# Fitting an antibody to a helical patch on an HD phosphohydrolase

The surface covered by this antibody was mostly helical. One helix presented a mix of acidic, amide and aromatic side chains and ran into a short loop, while a second helix alongside it offered both charged and nonpolar groups. The target was a metal-dependent HD superfamily phosphohydrolase from Aspidochirotida, possibly a single domain of it, and the binder was an antibody Fv.

Target sequence: MTTVMMDICQRITSLLPGGNPDWMQQIENYYNESTRYYHTLDHVCCMFKQMDRVLDKLEDTEAVSWAIVFHDIIYDPEKSNNELKSAQLFQTFAVECLNHWSKDRVQKVVDWILATQSHTVPDEHCSDLLFFLDLDLQVLGWPEADYDMYSNQIRKEYSFVPEDVFNQKRPQVMIIT

Starting design: VH: EVQLQQSGPVLVKPGASVKISCKASGYTFDAFVIHWVRQSNGKSLEWIGRIFPLFDETSYKHNFKDKASLTVDKSSSTAYMELHSLTSEDSAVYYCARDNLNYWGQGTTLTVSS VL: QAVVTQESALTTSPGETVTLTCRSSTGAVTRRYSANWVQEKPDHLFTGLIAGTSYRVPGVPARFSGSLIGDKAALTITGAQTEDEAIYFCALFLRNGYVFGGGTKLTVL

Co-folded model of the target and the binder:
């Protein structure tokens, strides 16, 4: 192979027990929704690329990987409970596909997905949570042009909102520099 | 093995309501959307709506919003569609299908007599 | 009000390759439309063949494949068989629901 490109669908399939085409198709369908411009598989791929740079610092790489895949799987800009629904869908997935995981390990990922709502760290801390949230917040360190593209993608996802209302809600719906 | 088993054929008078069932097996019922589709004598398929059992959330094609009501019973892995204020134009074969239309029920024939 | 358009009928012979197409009035068909191919056989027997543009449903014969060709979704049957005589529907996921094409009647002679 003269060029190596990350194939996010192959990456996720490799995590799935037996490749599980039903769940792979579900994951792909959500991230391919026509209303998504930022919250796509490209976002997931960006997080995996940055995770790969810190693999030796992670305690539970598989848990971080599933948190990445599921944290935005439900994303409706007209709703305020996306993170809760994403965590619930992960919980259902784990019953079927991660039945060898402890309840605590499943709950850890649930809590990490929920933490993406505000990007706040609970008083109890885990280094993997901090890394995971930083992967989601990486846009804060991007060059201006890339941040502007992120900002435009979010604006498109909220295209049903008038400009003045969007500007008022901006700190609640996107990461601000 | 994924299976969707629908309730049997129904004959009703105009103005009646009917409830069609779709019992699922062979997969995690809550995690997959159930779609409802009908086929009229003109061979065309019409999407009616969908329900996401985990969240009990529905979405309907615009012209079916007052015609159909979708529900689920998670404990029995069964989806339901209730059809209201039936007319002869509602006579068709009705199907449930799992997302992404990969598995289909056998169909339920609805006949609305004149 | 999107319209999904398919060939009304196609004729092929056993062993030949045939391609069915699916076009949207809303523009080029991309993976975002999540094109699905469904087979209808006599007595209203519906079987999903292809989901998500190209993913073959488990148990579907390998001669069935899905792809994007130009601005259309495509179902290709490589080495058609007599039992493939059926009506084939395309469904595109547009906004919040599926829109079906009118179906293609495939005759295998």
């Amino acid at each position: 192979m003269t060029t190596v490109m990350m194939d996010i669908c192959q990456r996720i399939t490799s995590l799935l027990p037996g490749g599980n085409p039903d769940w792979m198709q579900q994951i792909e369908n959500y991230y391919n929704e026509s209303t998504r411009y930022y919250h796509t598989l490209d976002h997931v791929c960006c997080m995996f690329k940055q995770m790969d740079r810190v693999l030796d610092k992670l305690e539970d790489t598989e848990a971080v990987s599933w948190a990445i895949v599921f944290h935005d799987i439900i994303y409706d800009p007209e709703k305020s409970n996306n993170e809760l629904k994403s965590a619930q869908l992960f919980q259902t997935f784990a019953v079927e596909c991660l039945n060898h995981w402890s309840k605590d390990r499943v709950q850890k990922v649930v809590d990490w997905i929920l933490a993406t709502q505000s990007h706040t760290v609970p008083d109890e801390h885990c280094s993997d949570l901090l890394f995971f949230l930083d992967l989601d917040l990486q846009v804060l360190g991007w060059p201006e042009a890339d941040y502007d593209m992120y900002s435009n993608q979010i604006r498109k996802e909220y295209s049903f909102v008038p400009e003045d209302v969007f500007n008022q809600k901006r700190p609640q719906v996107m990461i601000i520099t | 093995e994924v299976q969707l088993q629908q309730s049997g054929p129904v004959l009703v008078k105009p103005g009646a309501s009917v409830k069609i069932s779709c019992k699922a097996s062979g997969y995690t019922f809550d995690a997959f959307v159930i779609h409802w589709v009908r086929q009229s004598n003109g061979k065309s398929l019409e999407w009616i709506g969908r329900i996401f059992p985990l969240f009990d959330e529905t979405s309907y094609k615009h012209n079916f919003k007052d015609k159909a009501s979708l529900t689920v019973d998670k404990s029995s892995s069964t989806a339901y569609m209730e059809l209201h204020s039936l007319t002869s134009e509602d006579s068709a074969v009705y199907y449930c299908a799992r997302d992404n239309l990969n598995y289909w029920g056998q169909g339920t024939t609805l006949t609305v007599s004149s | 009000q999107a319209v999904v358009t398919q060939e009304s009928a196609l004729t092929t012979s056993p062993g030949e390759t045939v391609t069915l197409t699916c076009r949207s009035s809303t523009g080029a068909v991309t993976r975002r439309y999540s094109a699905n191919w469904v087979q209808e056989k006599p007595d209203h027997l519906f079987t999903g063949l292809i989901a998500g543009t190209s993913y073959r449903v488990p148990g579907v014969p390998a001669r069935f494949s899905g792809s994007l060709i130009g601005d259309k979704a495509a179902l290709t049957i490589t080495g058609a068989q007599t039992e493939d005589e059926a009506i084939y529907f395309c469904a595109l996921f547009l906004r919040n629901g599926y829109v079906f094409g009118g179906g293609t009647k495939l005759t295998v002679l």

All structures and changes in binding described here were computed, and none was checked by experiment. Binder residues carry H: for the heavy chain or L: for the light chain, and residues without a prefix belong to the target. Numbering is sequential along each chain and follows no antibody scheme.

In the starting model, H:F32 lay against D22, W23 and Q26, while H:R98 formed a salt bridge with D22. H:L54, H:F55 and H:E57 met the second helix, and the light chain reached E28 and the nearby loop. A script chose each substitution and applied it to the working design, meaning the best design found up to that step.

## CDR-H1, CDR-L1 and the start of the first helix

The first step was H:V33P, at a CDR-H1 position where valine had no lasting contact with the target. Against the starting design, the variant won on predicted affinity and became the working design. Proline made no lasting contact either, so contacts did not explain the gain. Its ring restricts the backbone and may have helped hold the neighboring H:A31 and H:F32 in place.

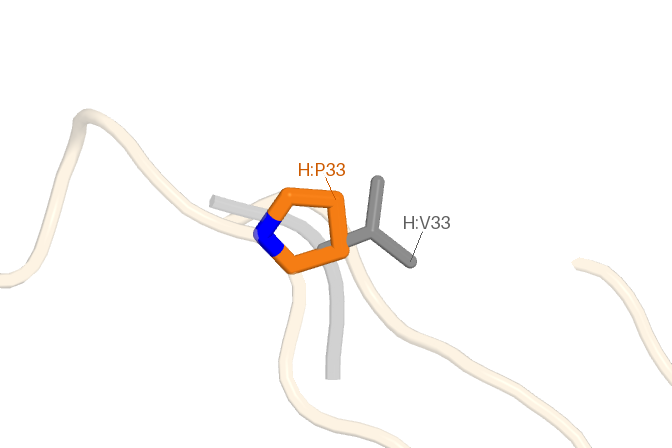
H:V33P, with no target residue near enough to draw, in the close-up colors of gray for the old side chain, orange for the new and blue for the target. These views use one predicted model apiece and draw its polar contacts as dashes; only those that persist from model to model count as bonds in the text.

L:S34Y replaced a CDR-L1 serine that hydrogen-bonded to N29. In the modelled complex, this was an affinity-reducing change, and serine stayed. The tyrosine bonded to the backbone of N29 and leaned against N29 and N32, but L:R31 and L:Y55 lost their hold on E28. The large ring may have made room for itself by shifting the surrounding light chain.

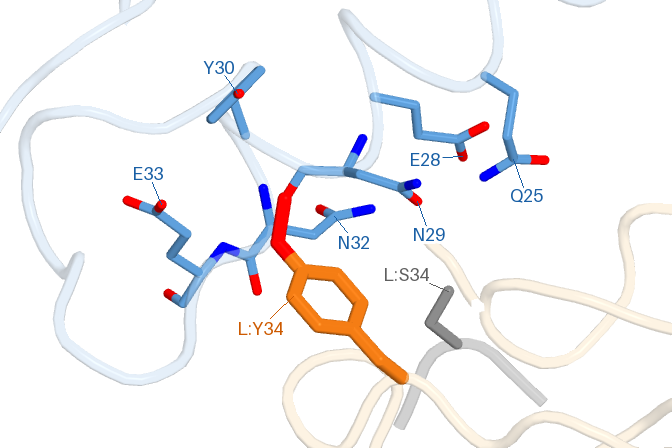
L:S34Y beside target E28, N29 and N32.

H:T28R changed a CDR-H1 threonine that hydrogen-bonded to E96. It amounted to a downgrade in predicted binding and was dropped. Although arginine can pair with glutamate, this one rested against T92 and the bond to E96 disappeared. The short threonine probably suited the distance better.

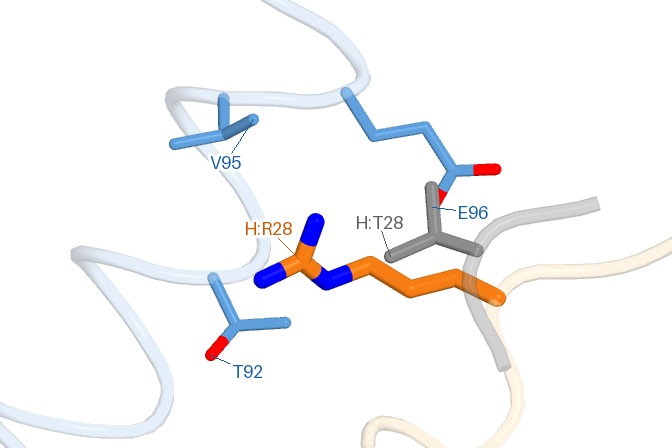
H:T28R with target T92, V95 and E96.

At the base of CDR-H3, H:R98K exchanged the arginine paired with D22 for another positive residue. The variant lost to the working design on predicted affinity. Lysine kept the salt bridge and H:N102 gained a hydrogen bond to D22, but the acidic H:D99 now sat close to D22 as well. Repulsion between those carboxylates, or the loss of arginine's broad charged group, could account for the result.

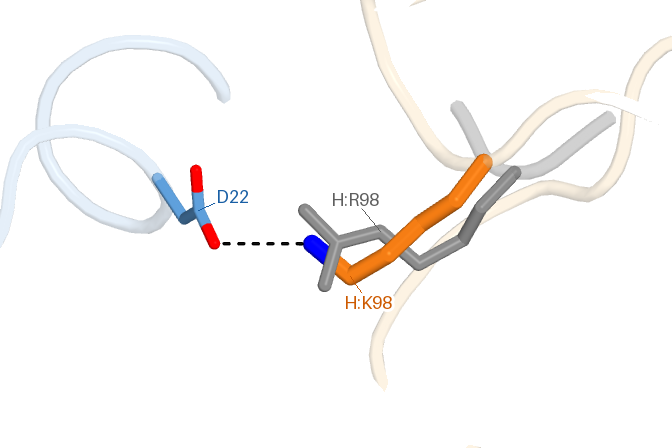
H:R98K next to target D22.

L:A51V enlarged a framework alanine that only grazed Q25. The change was computed to reduce affinity, so alanine remained. Valine was no more engaged with Q25. Elsewhere, H:N102 bonded to D22 and L:S34 to Q25, while L:R32 lost its bond to the R36 backbone and L:Y55 stopped resting against Q25 and E28. The added bulk seemed to rearrange its neighbors without contributing much itself.

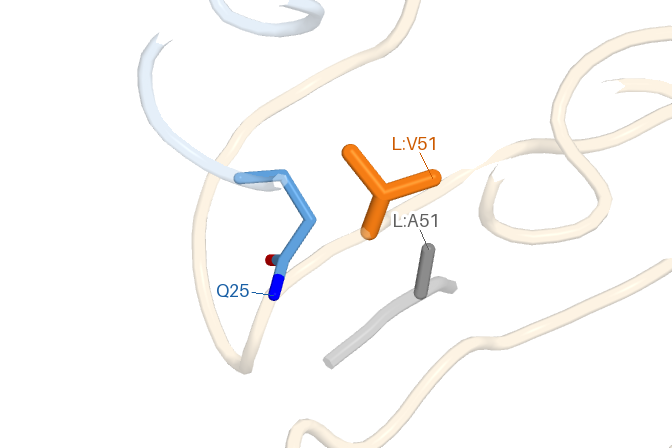
L:A51V near target Q25.

## Y30 and the light-chain flank

H:F52E put a glutamate in CDR-H2, replacing a phenylalanine that lay against Y30. It proved an upgrade to predicted binding and joined H:V33P in the working design. The glutamate only brushed Y30 in this model. H:T28 settled against E96 and added a backbone hydrogen bond to it, H:N102 bonded to D22, and L:Y55 lost its packing against E28. Removing the ring may have let the heavy chain seat better elsewhere.

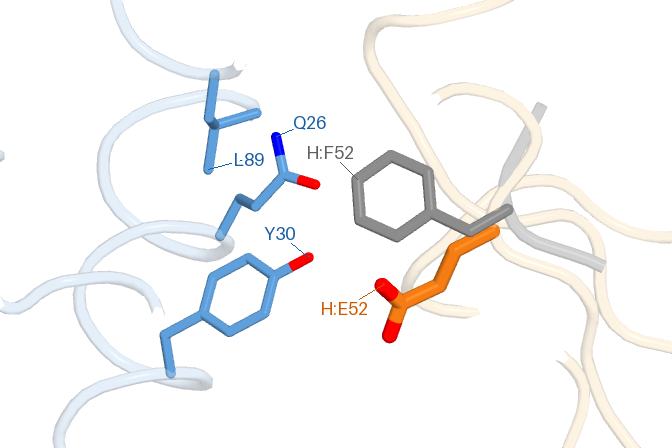
H:F52E among target Q26, Y30 and L89.

L:R31Y removed a CDR-L1 arginine that formed a salt bridge with E28. Against the working design, it lost on computed affinity and was set aside. Tyrosine turned to M6, H:L54 met T92, and H:N100 traded its bond to N29 for contacts with D22. L:R32 also let go of the N32 backbone, and L:Y55 of Q25. The cost may have come from this wider shift as much as from the missing charge.

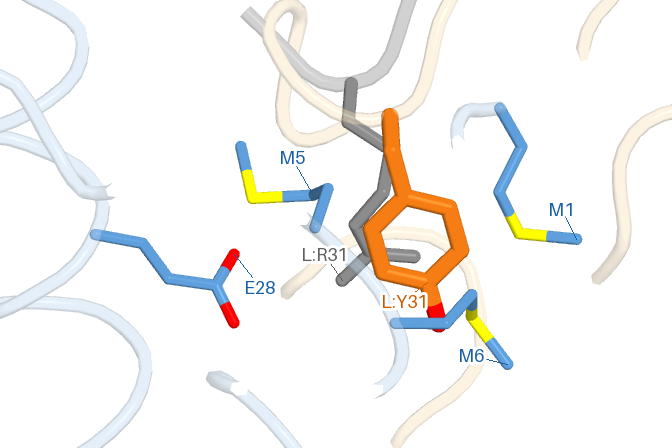
L:R31Y with target M1, M5, M6 and E28.

L:L94H altered a CDR-L3 leucine that had no persistent partner on the target. The prediction was an affinity-neutral change, and leucine was kept. Histidine found no partner either, which suggested that this position lay outside the contact surface.

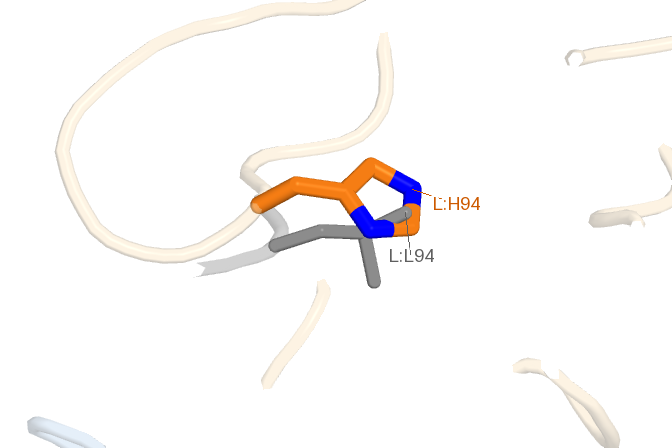
L:L94H, with no target residue close enough to be shown.

## The helix face at D22 and Q26

H:F32Q replaced the CDR-H1 ring that spanned D22, W23 and Q26. This was a predicted downgrade to binding, and phenylalanine stayed. Glutamine hydrogen-bonded to Q26 and H:E52 bonded to Y30, but the ring's broad contact was gone. A surface hydrogen bond has to compete with water, and these apparently could not repay the lost packing.

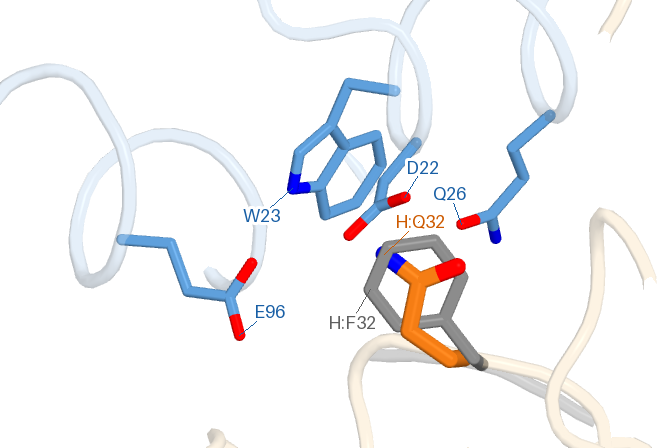
H:F32Q with target D22, W23, Q26 and E96.

H:Y103G removed the side chain of a CDR-H3 tyrosine that hydrogen-bonded to D22. The variant fell behind the working design on predicted affinity. Glycine made no stable contact with the target. Besides giving up the bond, it may have loosened the loop, since glycine allows much more backbone motion.

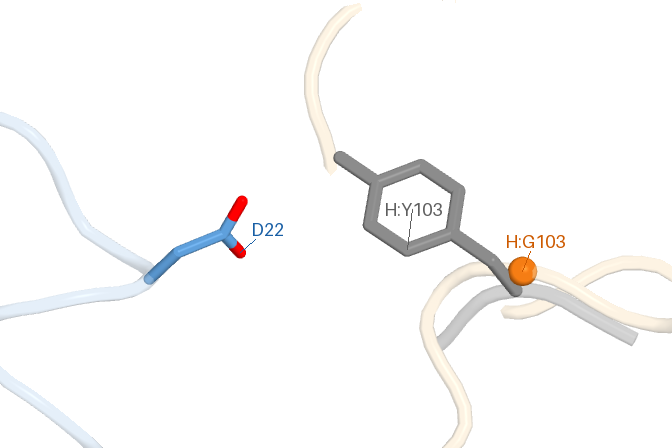
H:Y103G near target D22.

In the same loop, H:D99L replaced an aspartate that only skimmed Q26 and N29. For the modelled complex, this was an affinity-enhancing change, and it was carried forward with H:V33P/H:F52E. Leucine nestled against D22 and Q26, while H:E52 gained a hydrogen bond to Y30 and H:N100 gained one to Q25. The substitution probably helped both by removing a negative charge near D22 and by covering the carbon portions of polar side chains, though this step could not separate the effects.

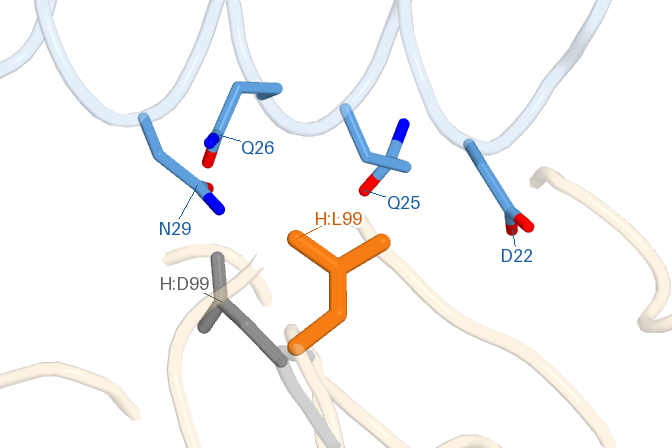
H:D99L facing target D22, Q25, Q26 and N29.

## Along the first helix and into the loop

L:R31Y came up again on the updated working design, where the arginine still paired with E28. This time it was neutral for predicted binding, and arginine was retained. Tyrosine touched M1, L:Y55 gained packing against E28, and the earlier losses at other positions did not recur. The cost of giving up this salt bridge seemed to depend on the rest of the interface.

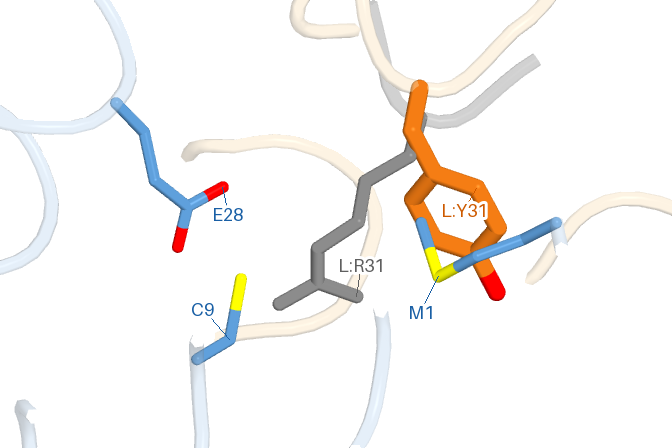
L:R31Y with target M1, C9 and E28.

L:Y55K changed a CDR-L2 tyrosine that lay across M24 and Q25 and hydrogen-bonded to E28. It tied with the working design on predicted affinity and was not adopted. Lysine kept contact with M24, bonded to Q25 and formed a salt bridge with E28, while H:L99 reached Q25. However, L:R31 lost its own bridge to E28, H:N100 its bond to Q25, and H:T28 its backbone bond to E96. The gains and losses plausibly cancelled.

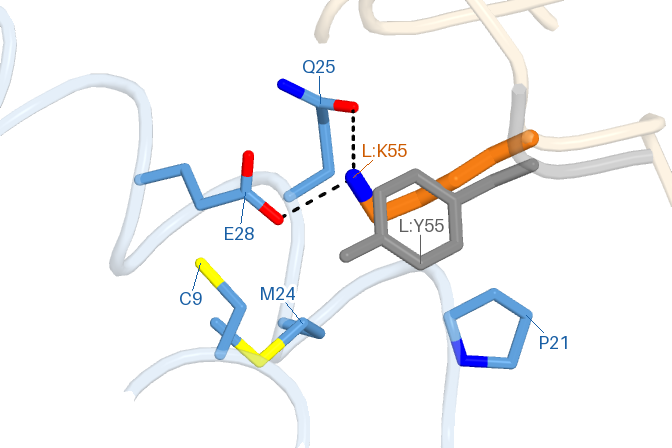
L:Y55K beside target M24, Q25 and E28.

H:L99P replaced the leucine resting against D22 and Q26. It was predicted to reduce affinity, so leucine stayed. Proline held on to D22 but not Q26, and the backbone bond from L:G52 to Q25 vanished as L:S34 gained a bond to N29. Being uncharged was apparently not enough here: leucine's reach, or its less constrained backbone, probably mattered too.

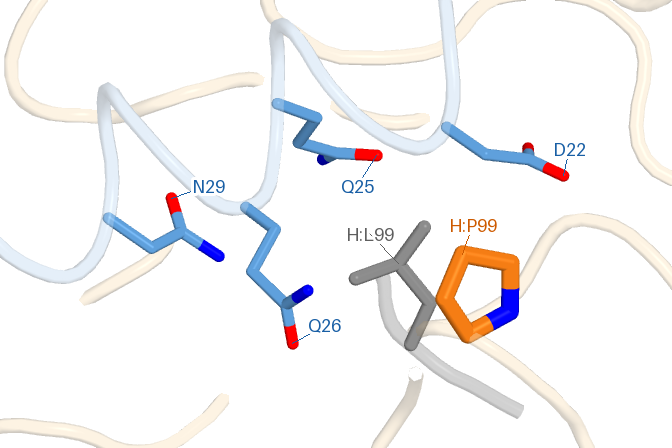
H:L99P facing target D22, Q25, Q26 and N29.

H:E52R reversed the charge of the glutamate that now hydrogen-bonded to Y30. The substitution was neutral for computed binding, and glutamate remained. Arginine also bonded to Y30, lay against it and formed a salt bridge with E33, all without a net benefit. Taken with the earlier phenylalanine, this suggested that the position favored a flexible polar side chain of either charge.

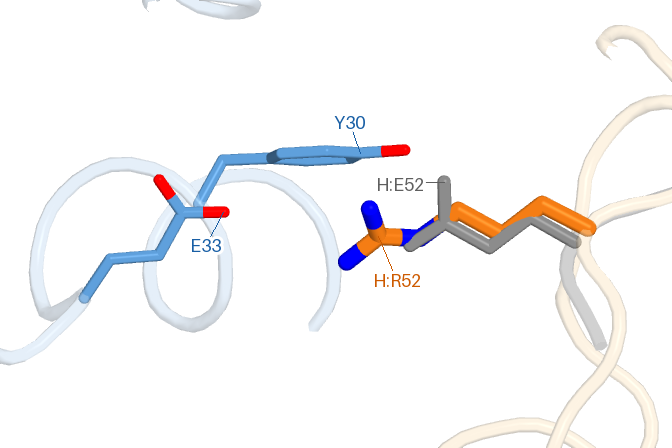
H:E52R with target Y30 and E33.

L:Y55N put a small amide in place of the tyrosine touching M24, Q25 and E28. The variant drew level on predicted affinity, leaving the working design unchanged. Asparagine bonded to Q25, while H:N100 lost its bond there and H:T28 lost its hydrogen bonding to E96. The contacts did not explain why this cost nothing, but alongside lysine it pointed to a tolerant position.

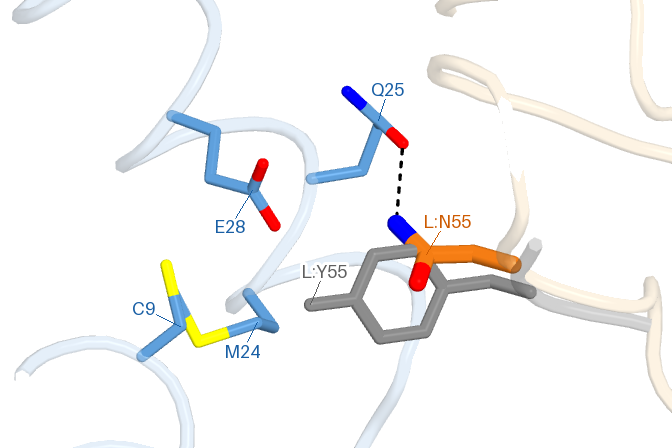
L:Y55N beside target M24, Q25 and E28.

L:R32Q changed a CDR-L1 arginine that leaned on N32 and bonded to the backbone of N32 and E33. In the model it was an affinity-neutral change, and arginine was kept. Glutamine preserved the interactions with N32 but not the bond to E33. A hydrogen bond to backbone needs no formal charge, which may be why an amide served about as well.

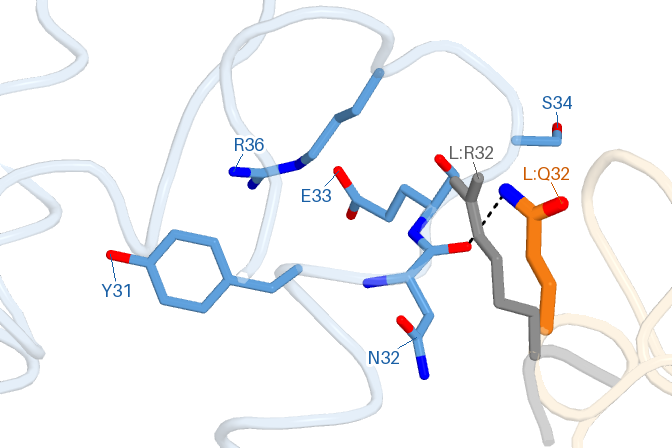
L:R32Q near target N32, E33, S34 and R36.

## What this surface asks of a binder

The best design overall was H:V33P/H:F52E/H:D99L. It was predicted to bind far better than the starting design, and its interface was modelled with confidence.

Final design: VH: EVQLQQSGPVLVKPGASVKISCKASGYTFDAFPIHWVRQSNGKSLEWIGRIEPLFDETSYKHNFKDKASLTVDKSSSTAYMELHSLTSEDSAVYYCARLNLNYWGQGTTLTVSS VL: QAVVTQESALTTSPGETVTLTCRSSTGAVTRRYSANWVQEKPDHLFTGLIAGTSYRVPGVPARFSGSLIGDKAALTITGAQTEDEAIYFCALFLRNGYVFGGGTKLTVL

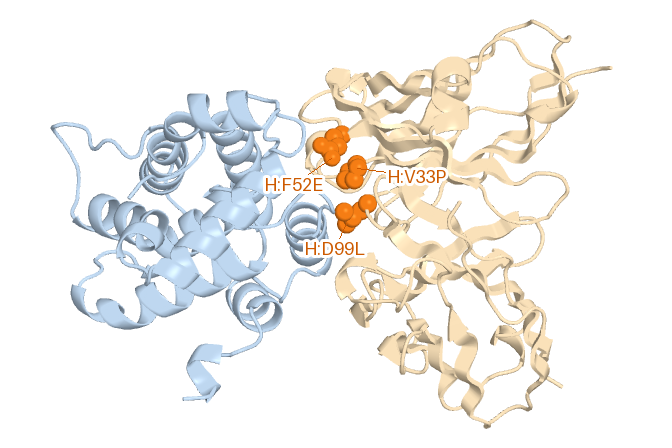
The whole final complex, with the target in pale blue, the binder in pale orange and the side chains that differ from the start as orange spheres.

The predictions placed the clearest demands on the heavy chain around D22, W23 and Q26. They favored an aromatic ring at H:32, arginine over lysine at H:98, and leucine over aspartate or proline at H:99. They also preferred tyrosine to glycine at H:103, a short hydrogen-bonding threonine at H:28 facing E96, and proline to valine at H:33. Beside Y30, H:52 did well with a polar side chain of either charge.

Other positions supported the final model without being varied. H:L54 and H:F55 supplied nonpolar contact with the second helix, H:E57 paired with K85, and H:N100 and H:N102 hydrogen-bonded to the first helix.

The light chain offered more latitude but no predicted gain. Polar alternatives were tolerated at L:32 and L:55, while arginine was the safer choice at L:31. The predictions argued against extra bulk at L:34 and L:51, against an acidic side chain close to D22, and against trading the broad aromatic contact at H:32 for a hydrogen bond.